Interviewer: The binder covers a mostly helical surface of the copper-sensing transcriptional repressor CsoR, where hydrophobic side chains lie among charged ones.

The target sequence is: MQSIDEPERQAVTDVVDADGSHPDLTQEEADLDRRLSRIEGQVRGIRRMVAEGRDCKELTTQFAAVAKALDRAAINYLTAHLIYCIENPEVARMEGTSIEEVRRLLGRLL

The starting minibinder, 66 residues long, is: MTEREKAFLKAFEVALELMREKGLKPDPDSVKFFAEAIAEMAEKQGAKDPVKYAEKMAREFFKDLE

How is each swap judged?

Designer: Each step is compared with the working design, the best so far. All structures and outcomes here are computed predictions, untested by experiment.

Interviewer: The first swap is F61I, in the binder's third helix. What happens?

Designer: The starting design has no reliable placement, so Phe61 has no contacts to describe. The swap is predicted to improve binding and is kept. Ile61 rests against target Leu82, with a backbone hydrogen bond to target Arg103. A smaller, branched side chain may fit where the ring cannot.

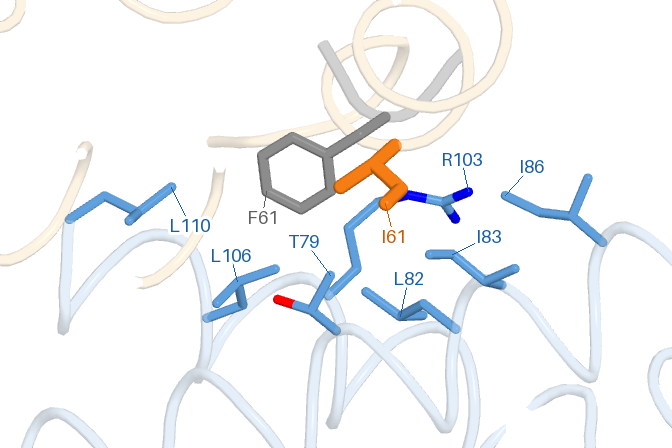
F61I is shown with the old side chain gray, the new one orange and target residues, including Leu82 and Arg103, blue. Each close-up shows one of several predicted models, with close polar atoms joined by dashes; some don't hold up in repeat predictions, and the text doesn't count them.

Interviewer: What about S30I, in the second helix?

Designer: Ser30 hydrogen-bonds to the backbone of target Leu109 and touches target Leu110. Isoleucine is predicted to impair binding, so serine stays. Ile30 meets target Asp71, Ile75 and Leu110, but its side chain cannot hydrogen-bond, and binder Asp27 loses its backbone bond to Leu110. The added packing probably fails to repay those losses.

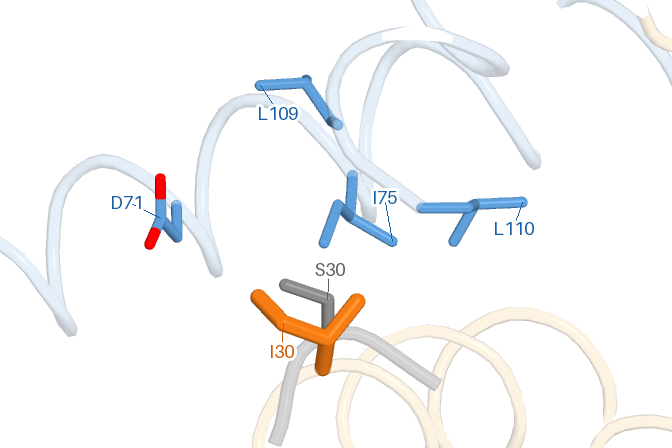
S30I is shown beside target Asp71, Ile75, Leu109 and Leu110.

Interviewer: And Y53N, in the third helix?

Designer: Tyr53 lies against target Glu87 and hydrogen-bonds to it. This step is predicted to impair binding severely, leaving no dependable pose. Asparagine can form hydrogen bonds too, but likely lacks the reach and broad surface of tyrosine.

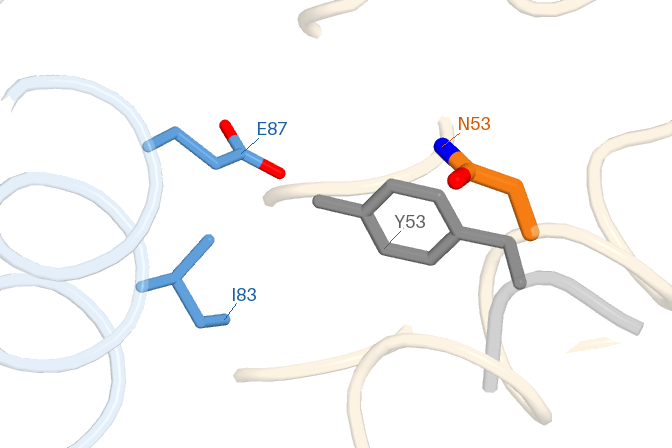
Y53N appears with target Ile83 and Glu87.

Interviewer: What does V31M do?

Designer: Val31, in the second helix, only grazes target Leu110. Methionine is predicted to impair binding. It makes the same glancing contact, while binder Ile38 gains packing against target Ile83, so the contacts do not explain the decline.

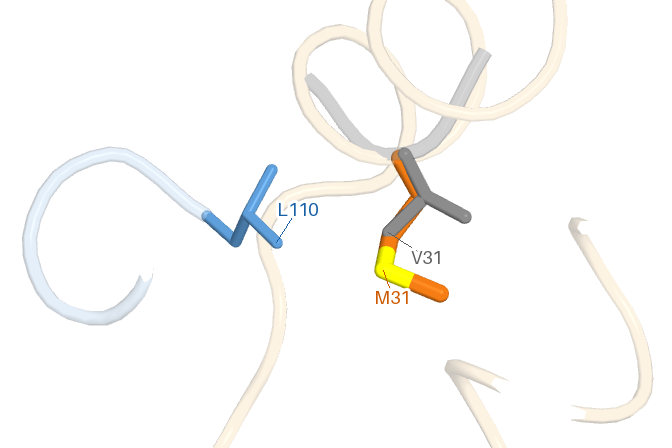
V31M is drawn next to target Leu110.

Interviewer: How does M57K fare?

Designer: Met57, in the third helix, lies across target Ile83, Ile86 and Glu87. The swap is predicted to impair binding, and the binder's placement becomes uncertain. Although lysine could in principle pair with the glutamate, its charge probably sits poorly beside the isoleucines.

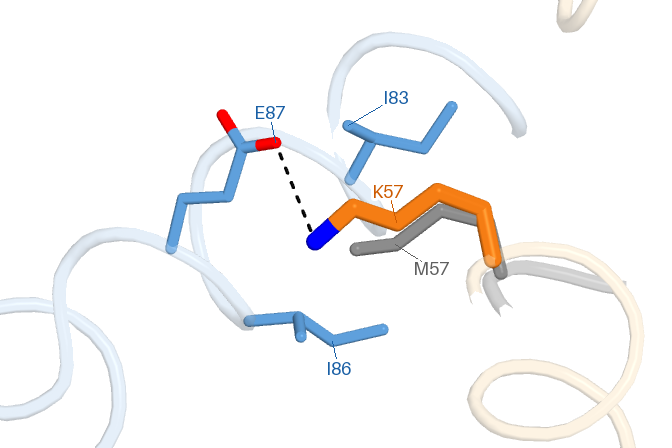
M57K is shown with target Ile83, Ile86 and Glu87.

Interviewer: What about K44H, in the second helix?

Designer: Lys44 forms a salt bridge with target Glu28. Histidine is predicted to impair binding. It still hydrogen-bonds to Glu28, but being mostly uncharged, it likely offers the acid less attraction.

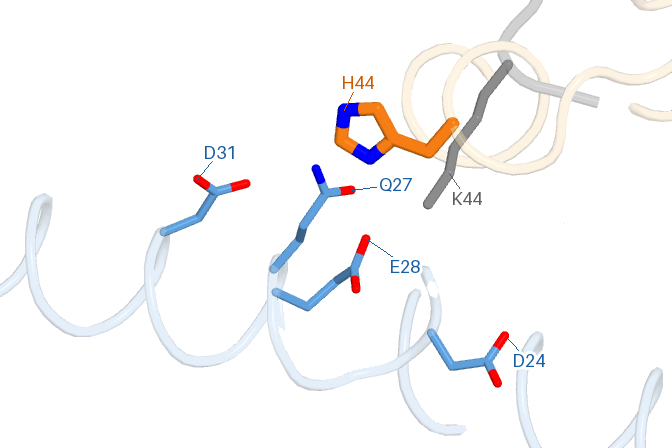
K44H appears near target Asp24, Gln27 and Glu28.

Interviewer: And I61L?

Designer: Ile61 contacts target Leu82 and bonds through its backbone to target Arg103. Leucine is predicted to impair binding greatly, and no reliable pose remains. The side chains are isomers, so shape seems to matter here: isoleucine branches closer to the backbone.

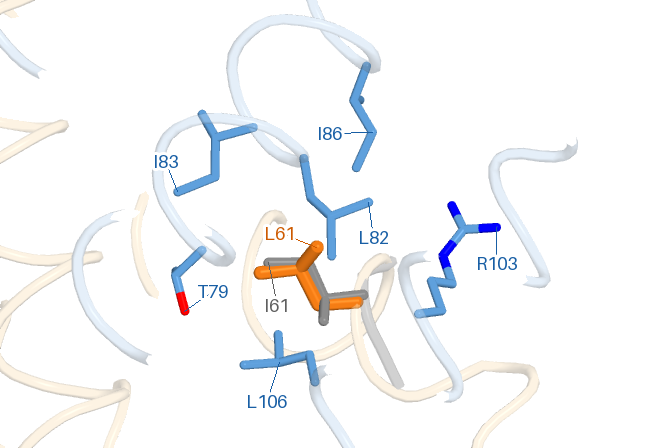
I61L is drawn among target residues including Leu82, Ile83 and Arg103.

Interviewer: What comes of K44Y?

Designer: This again replaces the lysine paired with target Glu28, and it is predicted to impair binding. Tyr44 leans on target Gln27 instead. New packing elsewhere apparently cannot make up for the salt bridge, and binder Asp64 comes near the like charge of target Glu100.

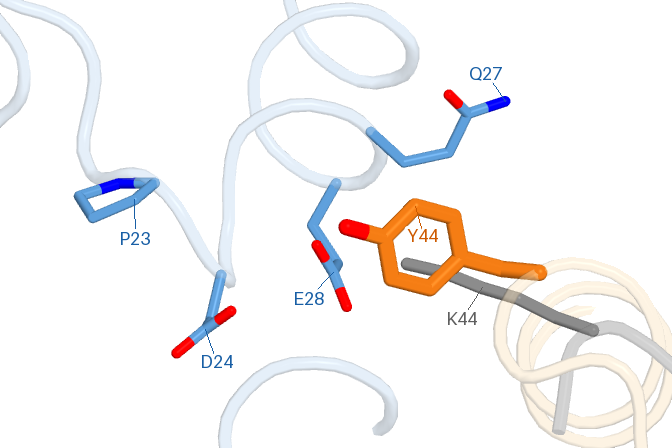
K44Y is shown beside target Asp24, Gln27 and Glu28.

Interviewer: What about M19F, in the first helix?

Designer: Met19 touches Leu110, the target's terminal residue. Phenylalanine is predicted to improve binding substantially and joins Ile61 in the working design. The ring contacts target Gly107 as well as Leu110. Binder Pro26 and Val31 also settle against Leu110, and binder Ile38 reaches target Thr79. The larger, stiffer side chain may help organize a pocket around that leucine.

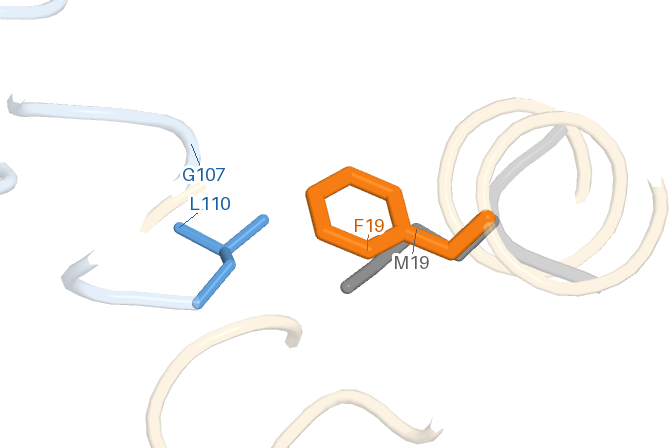
M19F appears with target Gly107 and Leu110.

Interviewer: And S30N?

Designer: Ser30 now hydrogen-bonds to target Asp71 as well as the Leu109 backbone, and touches target Leu110. Asparagine is predicted to improve binding and is carried forward. It keeps those hydrogen bonds and packs against target Asp71 and Ile75, though binder Phe33 loses contact with Asp71. Unlike isoleucine, it adds packing while preserving the polar links, which likely explains the difference.

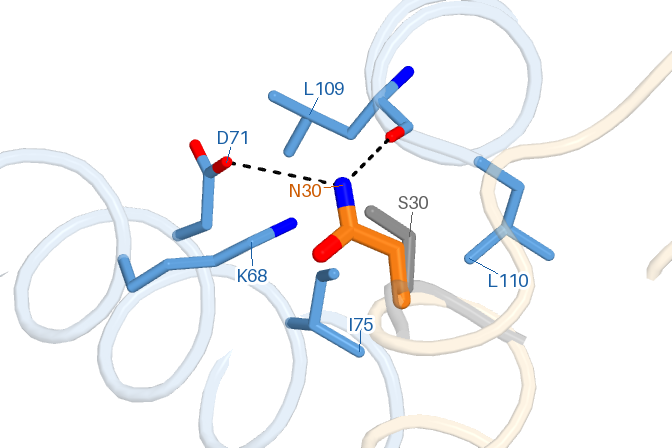
S30N is drawn with target Asp71, Ile75 and Leu109.

Interviewer: What does F34N do?

Designer: Phe34, in the second helix, nestles among target Thr79, Leu106 and Leu110. This step is predicted to impair binding sharply, with no trustworthy placement left. A small polar amide probably leaves that largely hydrophobic patch unfilled.

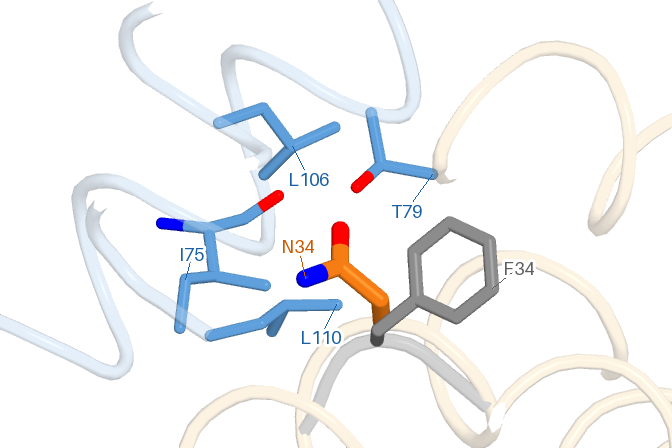
F34N is laid onto the earlier design's pose, beside target Thr79, Leu106 and Leu110.

Interviewer: How about F19I?

Designer: In the current working design, Phe19 rests on target Leu110. Isoleucine is predicted to impair binding. It still touches Leu110, but binder Pro26 no longer does, and binder Ile38 leaves target Thr79 and Ile83. Despite new contacts from binder Leu65, the surrounding interface seems better supported by the ring.

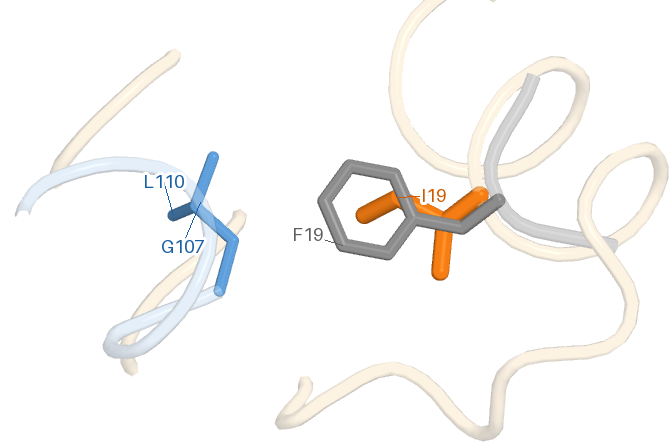
F19I is shown near target Gly107 and Leu110.

Interviewer: And F62H, in the third helix?

Designer: Phe62 covers target Leu106 and Leu110. The swap is predicted to impair binding severely. His62 just brushes Leu110, and binder Asn30 loses its hydrogen bond to target Asp71. A smaller, more polar ring is probably a poor partner for leucines.

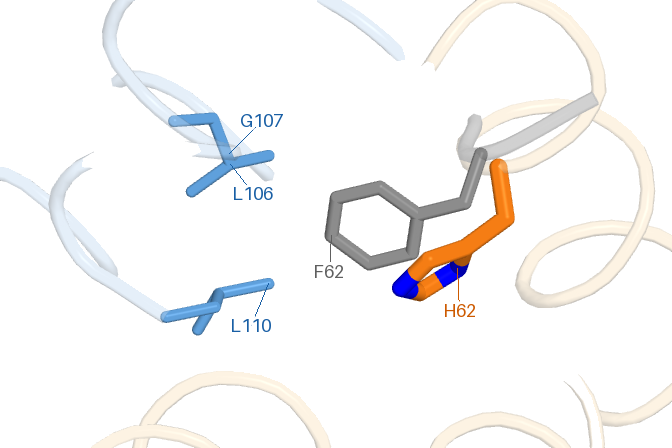
F62H appears beside target Leu106, Gly107 and Leu110.

Interviewer: What happens with I61E?

Designer: Ile61 sits against target Leu82, its backbone bonded to target Arg103. Glutamate is predicted to impair binding greatly, and the pose becomes unreliable. Burying a charge against leucine is likely costly, even with an arginine nearby.

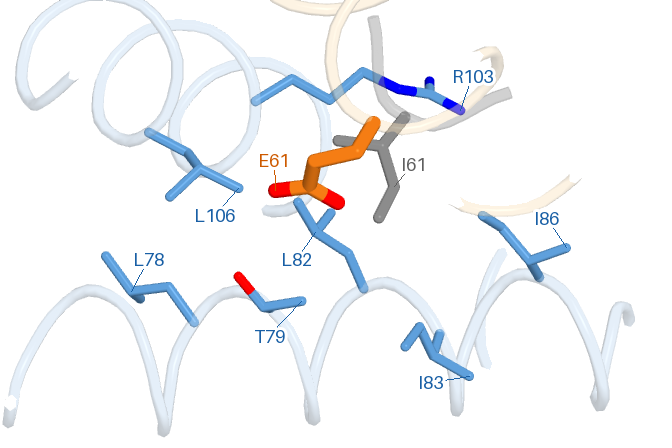
I61E is overlaid on the earlier design's pose, with target Leu82, Ile83 and Arg103.

Interviewer: What about M57N?

Designer: Met57 spans target Ile83, Ile86 and Glu87. Here the swap is predicted to impair binding by a wide margin. Asn57 reaches only Ile83, and binder Asn30 parts from target Asp71. Taken with the lysine step, this suggests the position needs both length and hydrophobic character.

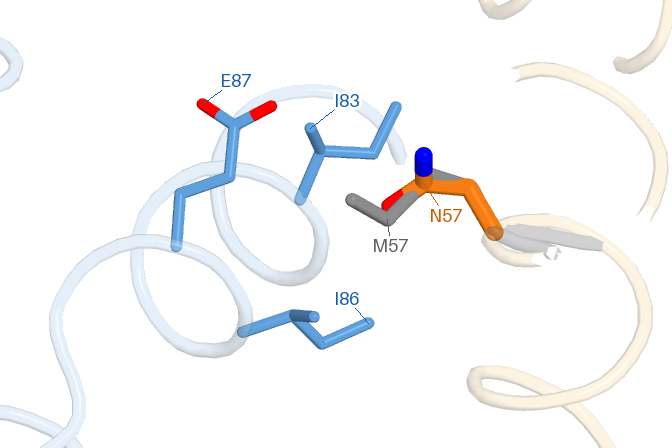
M57N is drawn against target Ile83, Ile86 and Glu87.

Interviewer: And F34R?

Designer: The ring of Phe34 contacts target Thr79, Leu106 and Leu110. Arginine is predicted to impair binding drastically, leaving the binder without a clear placement. Bulk alone appears insufficient, since a charged group, like the earlier amide, is ill suited to these leucines.

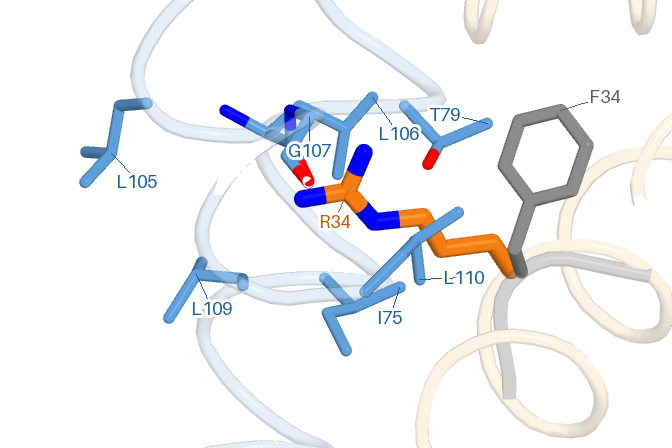
F34R is placed on the earlier design's pose, near target Thr79, Leu106 and Leu110.

Interviewer: How does F62Y fare?

Designer: Phe62 lies on target Leu106 and Leu110. Adding a hydroxyl is predicted to impair binding strongly. Tyr62 holds no consistent contact with the target, and binder Pro26 and Ile38 lose their packing. Binder Gln45 gains a hydrogen bond to target Glu87, and binder Asp64 a salt bridge to target Arg103, but these do not compensate. As with histidine, polarity seems unwelcome here.

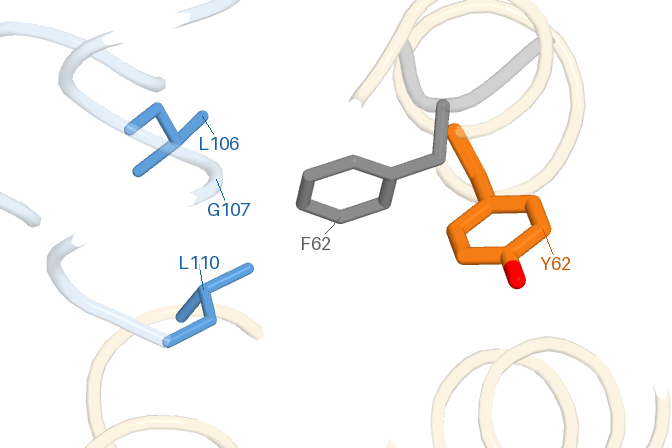
F62Y is shown with target Leu106, Gly107 and Leu110.

Interviewer: What about E40D, in the second helix?

Designer: Glu40 only skims target Asn76. Predicted binding is essentially unchanged, and the working design keeps glutamate. Asp40 skims the same residue, which suggests that side-chain length matters little at so marginal a contact.

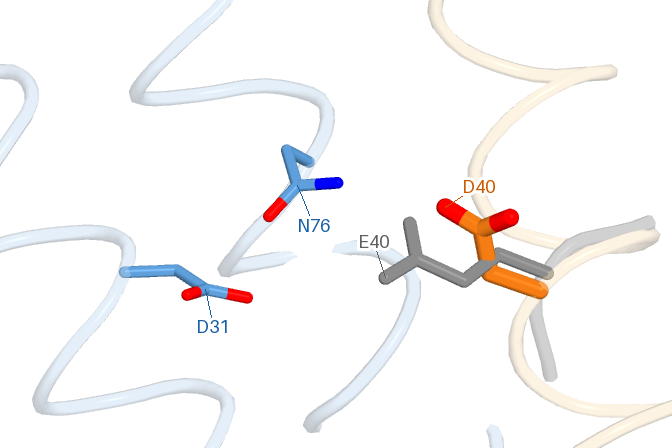
E40D appears near target Asp31 and Asn76.

Interviewer: And F19L?

Designer: Phe19 contacts target Leu110, and replacing it with leucine is predicted to impair binding. Leu19 keeps that contact, but binder Pro26 loses it, binder Phe62 leaves target Leu106, and the salt bridge from binder Glu60 to target Arg103 disappears. Methionine, isoleucine and leucine all reach Leu110, so the ring's advantage probably lies in how it positions its neighbors.

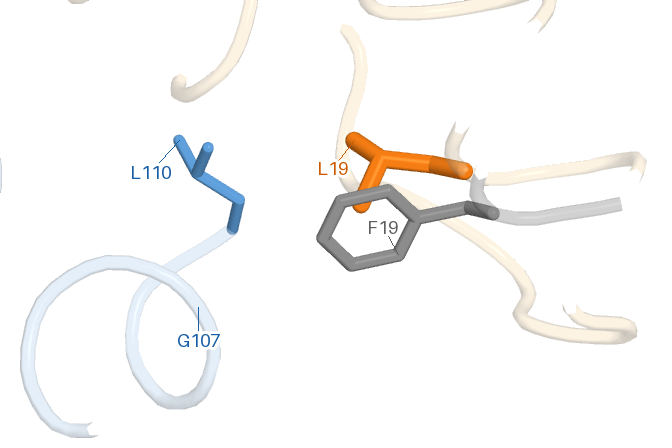
F19L is drawn beside target Gly107 and Leu110.

Interviewer: Which design comes out best overall?

Designer: The one carrying F61I+M19F+S30N. Together these swaps are predicted to improve binding greatly over the start, and the interface is modelled with confidence.

Its sequence is: MTEREKAFLKAFEVALELFREKGLKPDPDNVKFFAEAIAEMAEKQGAKDPVKYAEKMAREIFKDLE

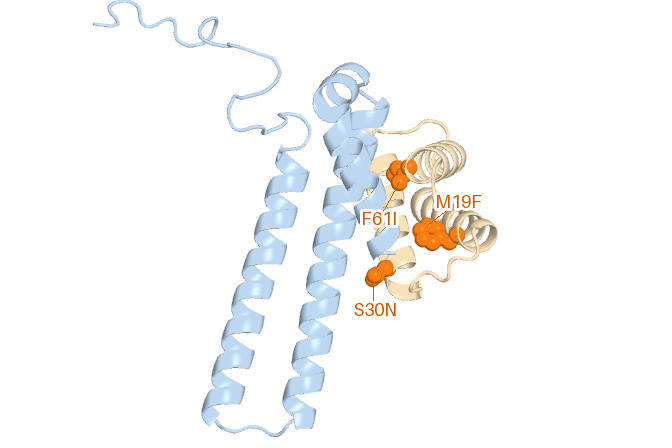
The whole final complex shows the target in pale blue and the binder in pale orange, with the side chains from F61I+M19F+S30N as orange spheres.

Interviewer: So what does this target want from a binder?

Designer: The predictions favor a closely fitted hydrophobic core. That means phenylalanines at binder positions 19, 34 and 62 around target Leu110, with the latter two also on target Leu106. It also means isoleucine at binder position 61 against target Leu82, and methionine at 57 across target Ile83 and Ile86.

Around that core, they favor matched polar partners: binder Asn30 for target Asp71 and the Leu109 backbone, binder Lys44 for target Glu28, and binder Tyr53 for target Glu87.

On the binder, they disfavor polar or charged groups at 34, 57, 61 and 62, and giving up the hydrogen bonds at 30 and 53 or the salt bridge at 44. Position 40 tolerates either acid, but in the core even modest changes, such as leucine at 61 or tyrosine at 62, are predicted to impair binding heavily.